# Substitutions in a minibinder against a CheX-like domain

The target is a chemotaxis phosphatase CheX-like domain-containing protein from Bacillota.

Target sequence: MKTEQDIKKYDVLPGHVFVAALLDSVEQMSGFVLNEVQNDPESMPDHEIIGAMVLQGENAMLLTLETNKNSAAPLVSFMTGIETEALDAELLNDGITELINMVGGSARARLEATNYKFFLSVPFTLVGEGVKIVVKKRTDCFISRLVCDEIDVMLRVYKL

Starting minibinder: NFRLTANILDADNKIVTLEVEVVEKPNGKHEVIIRHGDKEFRLDLDEEASFEIADNIYIEIEVSPSSDGSGKYDVTLYIFADDDDDDDDDD

This is the structural model for those sequences.
Amino acid sequence: MKTEQDIKKYDVLPGHVFVAALLDSVEQMSGFVLNEVQNDPESMPDHEIIGAMVLQGENAMLLTLETNKNSAAPLVSFMTGIETEALDAELLNDGITELINMVGGSARARLEATNYKFFLSVPFTLVGEGVKIVVKKRTDCFISRLVCDEIDVMLRVYKL
Amino acid sequence: NFRLTANILDADNKIVTLEVEVVEKPNGKHEVIIRHGDKEFRLDLDEEASFEIADNIYIEIEVSPSSDGSGKYDVTLYIFADDDDDDDDDD
């Protein structure tokens, strides 16, 4: 939920729709219930896993989900039935890719009648140390951190 | 020795393989090989290759030695839309 103080900034980007989509998708995928938090600046350790999806439309956007292996493992473990200690980079990649695809689909349905209508693209996920995504241009960005005891995910939406 | 492989899009919204590889040349220098579908770029470390991943959306890829002294590499994907020069683009 956005605050009244931030309405103007977030009215340009429909970030709250993607937050709701992420919350619903994680609960559907795993049963985990995430909560949106207002935290310190992005002090989360370097992200080892970055899922991204280009949202094509008149107001093109980039959706990213950033997390670490400790957060992704319980989610993917629940989904696959594979113990967390046995998950490799490929399985974590596949799981995060499926999650971002669900989030995109859920958000698309809600935004279909708005000026932020978009078409889904194929998401891509990078797993590894030292991988970064940087939006090269100064642009509007929505940021939300979503957590439960097991999972810590940073959601970002950039206007392209 | 270093290799990254992923599936990504091309400009026609088709899935292609993205490969990033760092190899040591006989002269002791490193070569970065980036493959995006049928395209191949051969670069030095800290050089960039660019390609389109969606209608008017581009990625620039840069491979740098990790600053932490680990002997590993940082792979940075700069994502942007091909747009005008409405304002200064200070990166």

Every structure and outcome here is a computed prediction, with no binding measurements behind it.

## Trial 1: L to Q at position 9

L9, in the binder's first strand, only grazes target S121 and V122. Substituting Q is predicted to improve binding, and this design becomes the incumbent, the best so far. Q9 rests against V122 and hydrogen-bonds to its backbone. The gain probably comes from the amide, which can satisfy a backbone polar group as leucine cannot.

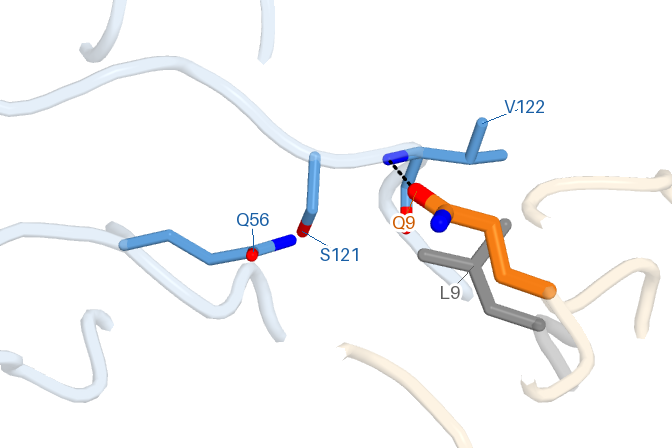
L to Q at position 9 beside target Q56, S121 and V122, with the old side chain gray, the new one orange and target residues blue. Each close-up shows one of several predicted models, with close polar atoms joined by dashes; the discussion ignores those that don't recur across predictions.

## Trial 2: Q to Y at position 9

Tyrosine replaces the glutamine that bonds to target V122. Predicted binding is sharply reduced, and Q9 stays. The model finds no reliable placement for the binder. A rigid ring may be unable to fit here or reproduce the amide's bond.

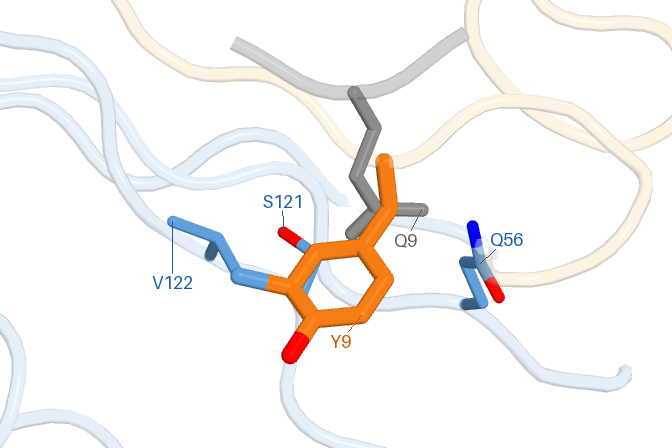
Q to Y at position 9, with target Q56, S121 and V122.

## Trial 3: L to I at position 77

L77, in the binder's seventh strand, lies against target L126 and I133 and forms backbone hydrogen bonds with K132 and V134. The substitution is predicted to be very damaging and is discarded. The binder shifts, I77 loses I133 and K132, and Q9 loses its bond to V122. Branching next to the backbone may keep isoleucine from reaching as leucine does.

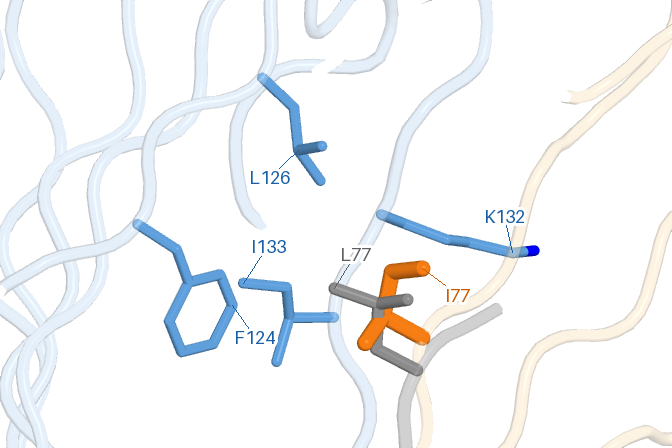
L to I at position 77, with target F124, L126, K132 and I133.

## Trial 4: T to Q at position 5 and Q to F at position 9

Binder T5 brushes target N93, T125 and L126, while Q9 bonds to V122. By the model, this variant is far less likely to bind, so the incumbent stands. No dependable arrangement of the complex emerges. This echoes the earlier aromatic at position 9, although Q5 may also contribute.

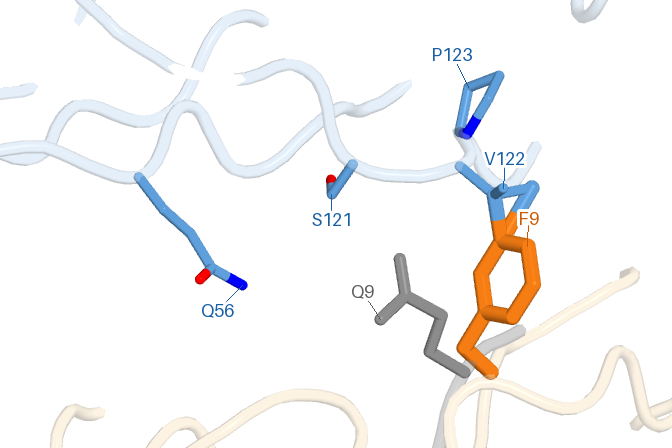
Q to F at position 9, with target Q56, S121, V122 and P123.

## Trial 5: Y to R at position 78 and I to F at position 79

In the seventh strand, Y78 lies against target V134 and K136, and I79 against L62. The pair is predicted to impair binding severely and is dropped. R78 brings positive charge near target R138. F79 reaches A52 and F124 as well as L62, but the binder moves and Q9 loses its hydrogen bond. Repulsion, extra bulk or both could be responsible.

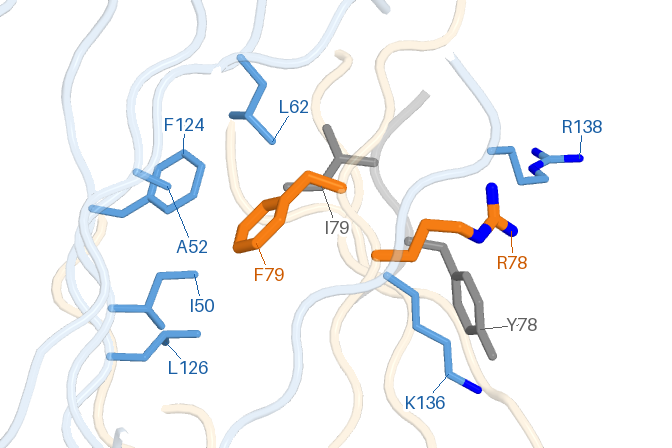
Y to R at position 78 and I to F at position 79, with target I50, A52, L62, F124, L126, K136 and R138.

## Trial 6: A to T at position 6 and N to K at position 7

These first-strand residues make only glancing contact, A6 with target F124, T125 and L126, and N7 with V122, P123 and F124. Predicted binding is improved, and both substitutions join the incumbent. T6 hydrogen-bonds to the T125 backbone and nestles against L126, while K7 stays peripheral. Threonine's hydroxyl and methyl suit this mixed polar and nonpolar site, though neither substitution is tested alone.

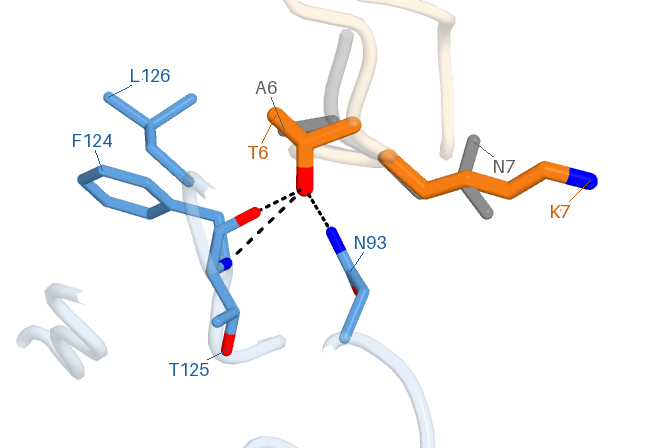
A to T at position 6 and N to K at position 7, with target N93, F124, T125 and L126.

## Trial 7: L to V at position 4 and F to N at position 80

Binder L4 sits against target L126 and V131, and F80 against K136. Predicted binding falls steeply, and neither substitution is kept. V4 only skims L126 and V127, and N80 scarcely meets K136. Both side chains are smaller, so lost nonpolar contact at either site is a plausible cause.

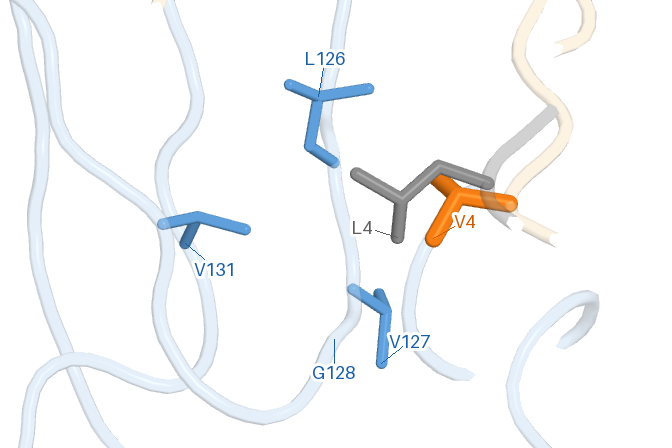
L to V at position 4, with target L126, V127, G128 and V131.

## Trial 8: I to V at position 8

I8, in the first strand, rests on target F124. With valine, the design is much less likely to bind, by the model, and I8 remains. V8 still meets F124, and binder V75 gains contact with target V131. The contacts do not explain the drop, though the shorter side chain may cover the ring less well.

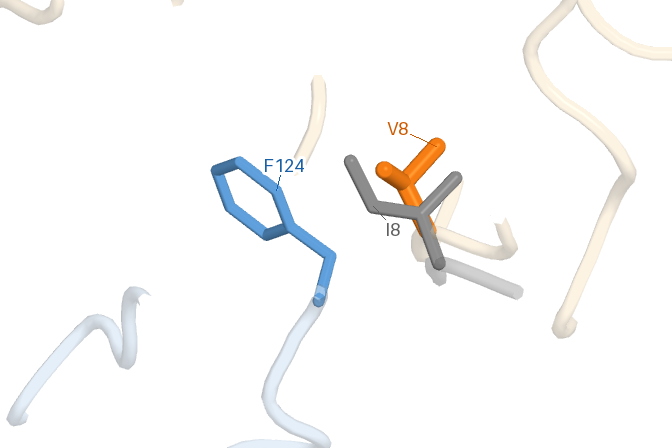
I to V at position 8, with target F124.

## Trial 9: T to I at position 76 and A to K at position 81

In the seventh strand, T76 contacts target V134 and A81 contacts L160. Together the substitutions are predicted to be advantageous, and both are carried forward. I76 now lies against K136, while K81 keeps L160. Elsewhere, binder D68 forms a salt bridge with target K132, D74 meets V134, and I79 gains a backbone hydrogen bond to R138. The strand seems to sit more snugly, but the credit cannot be divided.

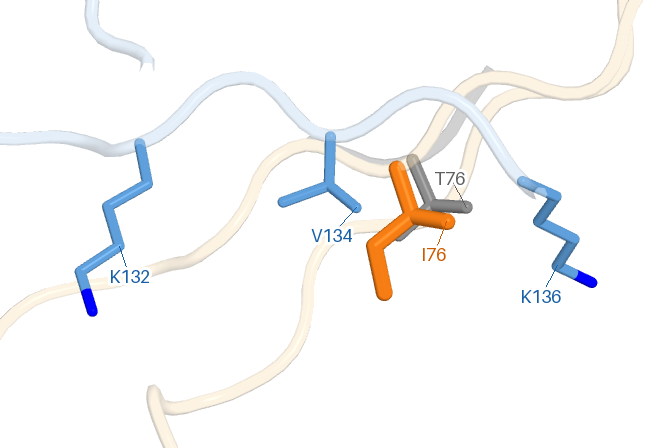
T to I at position 76, with target K132, V134 and K136.

## Trial 10: E to D at position 60 and D to N at position 74

E60, in the binder's sixth strand, forms a salt bridge with target K136, and D74 lies against K132 and V134. Predicted binding is essentially unchanged, so the incumbent is retained. The shorter D60 has no lasting target contact, N74 keeps only K132, and binder D68 loses its salt bridge. These charge pairs therefore appear to contribute little.

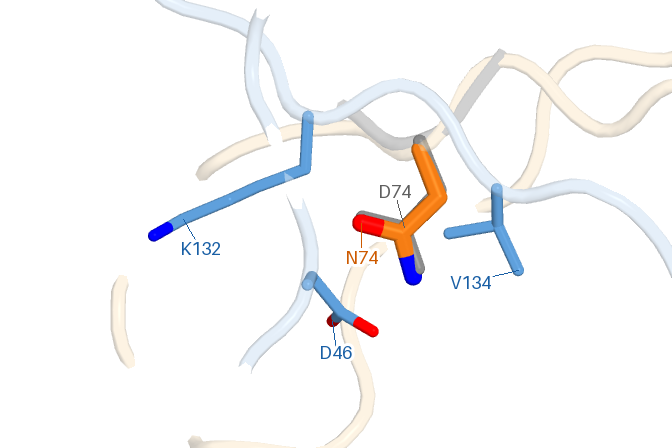
D to N at position 74, with target D46, K132 and V134.

## Trial 11: S to K at position 66

S66, in a binder loop, lightly touches target K132. Lysine is predicted to impair binding and is not adopted. K66 grazes target E129 and G130, and backbone pairing rearranges: binder V75 bonds to G130, and L77 replaces Y73 as a partner of K132. The D68 salt bridge and binder F2's contact with V131 disappear. Added positive charge near K132 may favor this altered alignment.

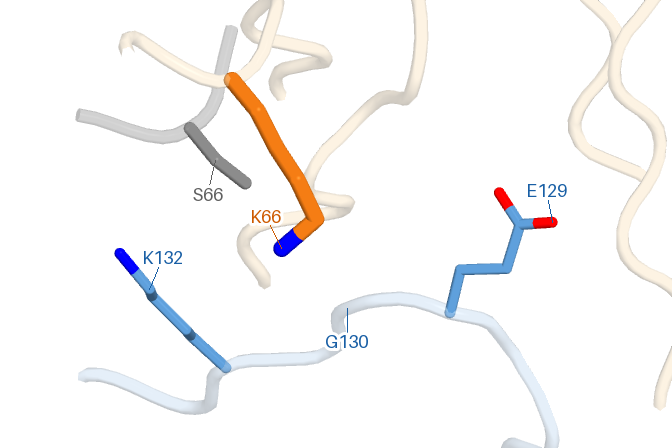
S to K at position 66, with target E129, G130 and K132.

## Trial 12: I to M at position 8 and D to V at position 55

Binder I8 rests on target F124, while D55, in a loop, just reaches Q56. The pair is predicted to be tolerated, without a gain, and the incumbent stays. M8 keeps F124, V55 remains marginal, and binder E60 loses its salt bridge. Flexible methionine may adapt to the space isoleucine fills, although compensation by V55 cannot be excluded.

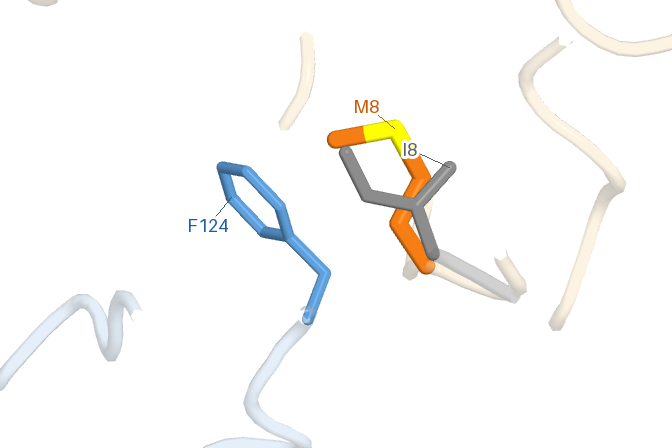
I to M at position 8, with target F124.

## Trial 13: Y to F at position 73

Binder Y73 pairs with target K132 through backbone hydrogen bonding. Removing its hydroxyl leaves predicted binding about the same, and Y73 is kept. F73 preserves the pairing, as expected for an interaction made by the main chain.

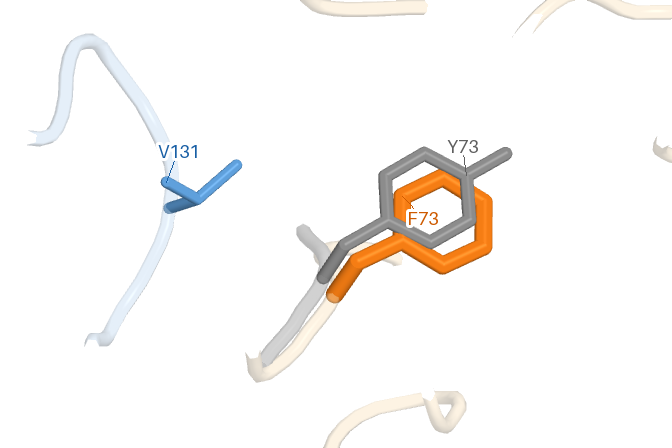
Y to F at position 73, with target V131.

## Trial 14: I to L at position 8

Leucine replaces its isomer against target F124. Predicted binding is greatly reduced, and the substitution is discarded. L8 still touches F124, and new contacts appear elsewhere, but binder Q9 loses its bond to V122, I15 leaves V122, and L77 leaves L126. Given the valine and methionine results, position 8 seems to need both sufficient size and a compatible shape.

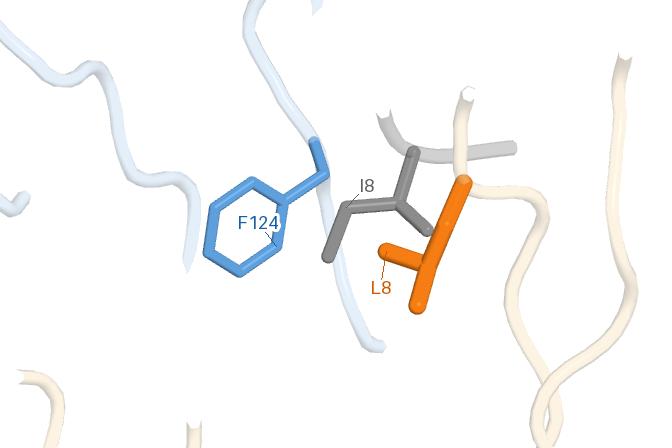
I to L at position 8, with target F124.

## Trial 15: I to V at position 53 and K to H at position 81

I53, in the binder's fifth strand, grazes target V54 and F124, while K81 rests on L160. The model makes this variant far less likely to bind, and it is set aside. V53 settles against F124, and H81 hardly reaches L160. Binder I8 loses F124, and Q9 and I15 lose their V122 interactions. These losses apparently outweigh gains such as a salt bridge from binder K7 to target E90.

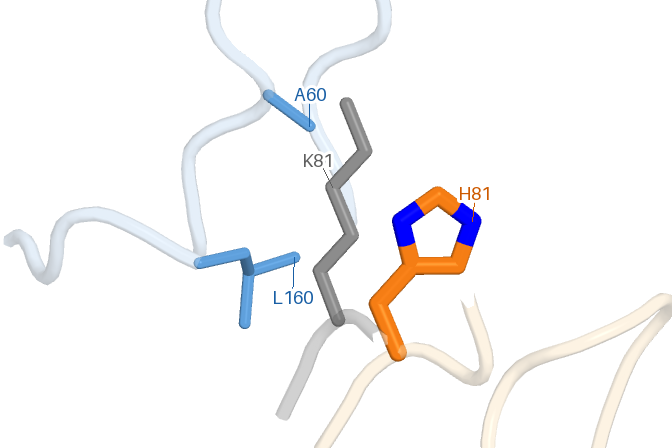
K to H at position 81, with target A60 and L160.

## What this target wants from a binder

The best design is the incumbent from trial 9, which carries Q9, T6, K7, I76 and K81. It has a confidently modelled interface and is predicted to be far more likely to bind than the starting design.

Final sequence: NFRLTTKIQDADNKIVTLEVEVVEKPNGKHEVIIRHGDKEFRLDLDEEASFEIADNIYIEIEVSPSSDGSGKYDVILYIFKDDDDDDDDDD

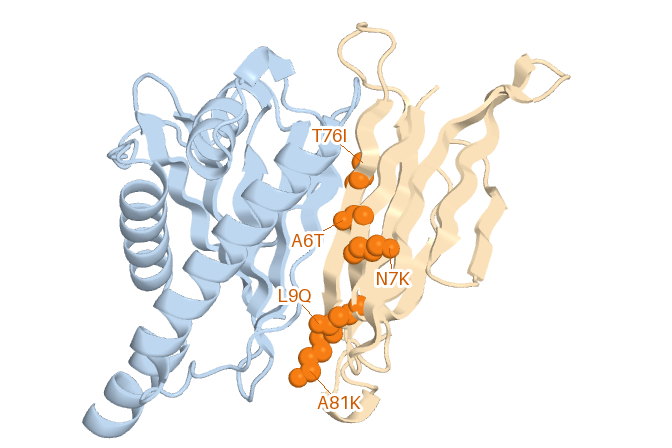
The final complex, with the target pale blue, the binder pale orange and side chains that differ from the start as orange spheres.

The predictions favor an interface carried mainly by two binder strands. In the first, T6 and Q9 supply polar groups for the target backbone at T125 and V122, while L4 and I8 supply nonpolar contact with V131 and F124. The seventh pairs its backbone with target K132, V134 and K136, placing L77 against I50, L126 and I133, and I79 against L62. I76 and K81, favored as a pair, lie against K136 and L160. The salt bridges and the Y73 hydroxyl appear dispensable.

The predictions disfavor aromatics at binder position 9, valine or leucine at 8, isoleucine at 77 and lysine at 66. Paired trials also caution against shrinking positions 4 and 80, combining R78 with F79, or combining V53 with H81. At the nonpolar sites, side-chain shape appears to matter as much as hydrophobicity.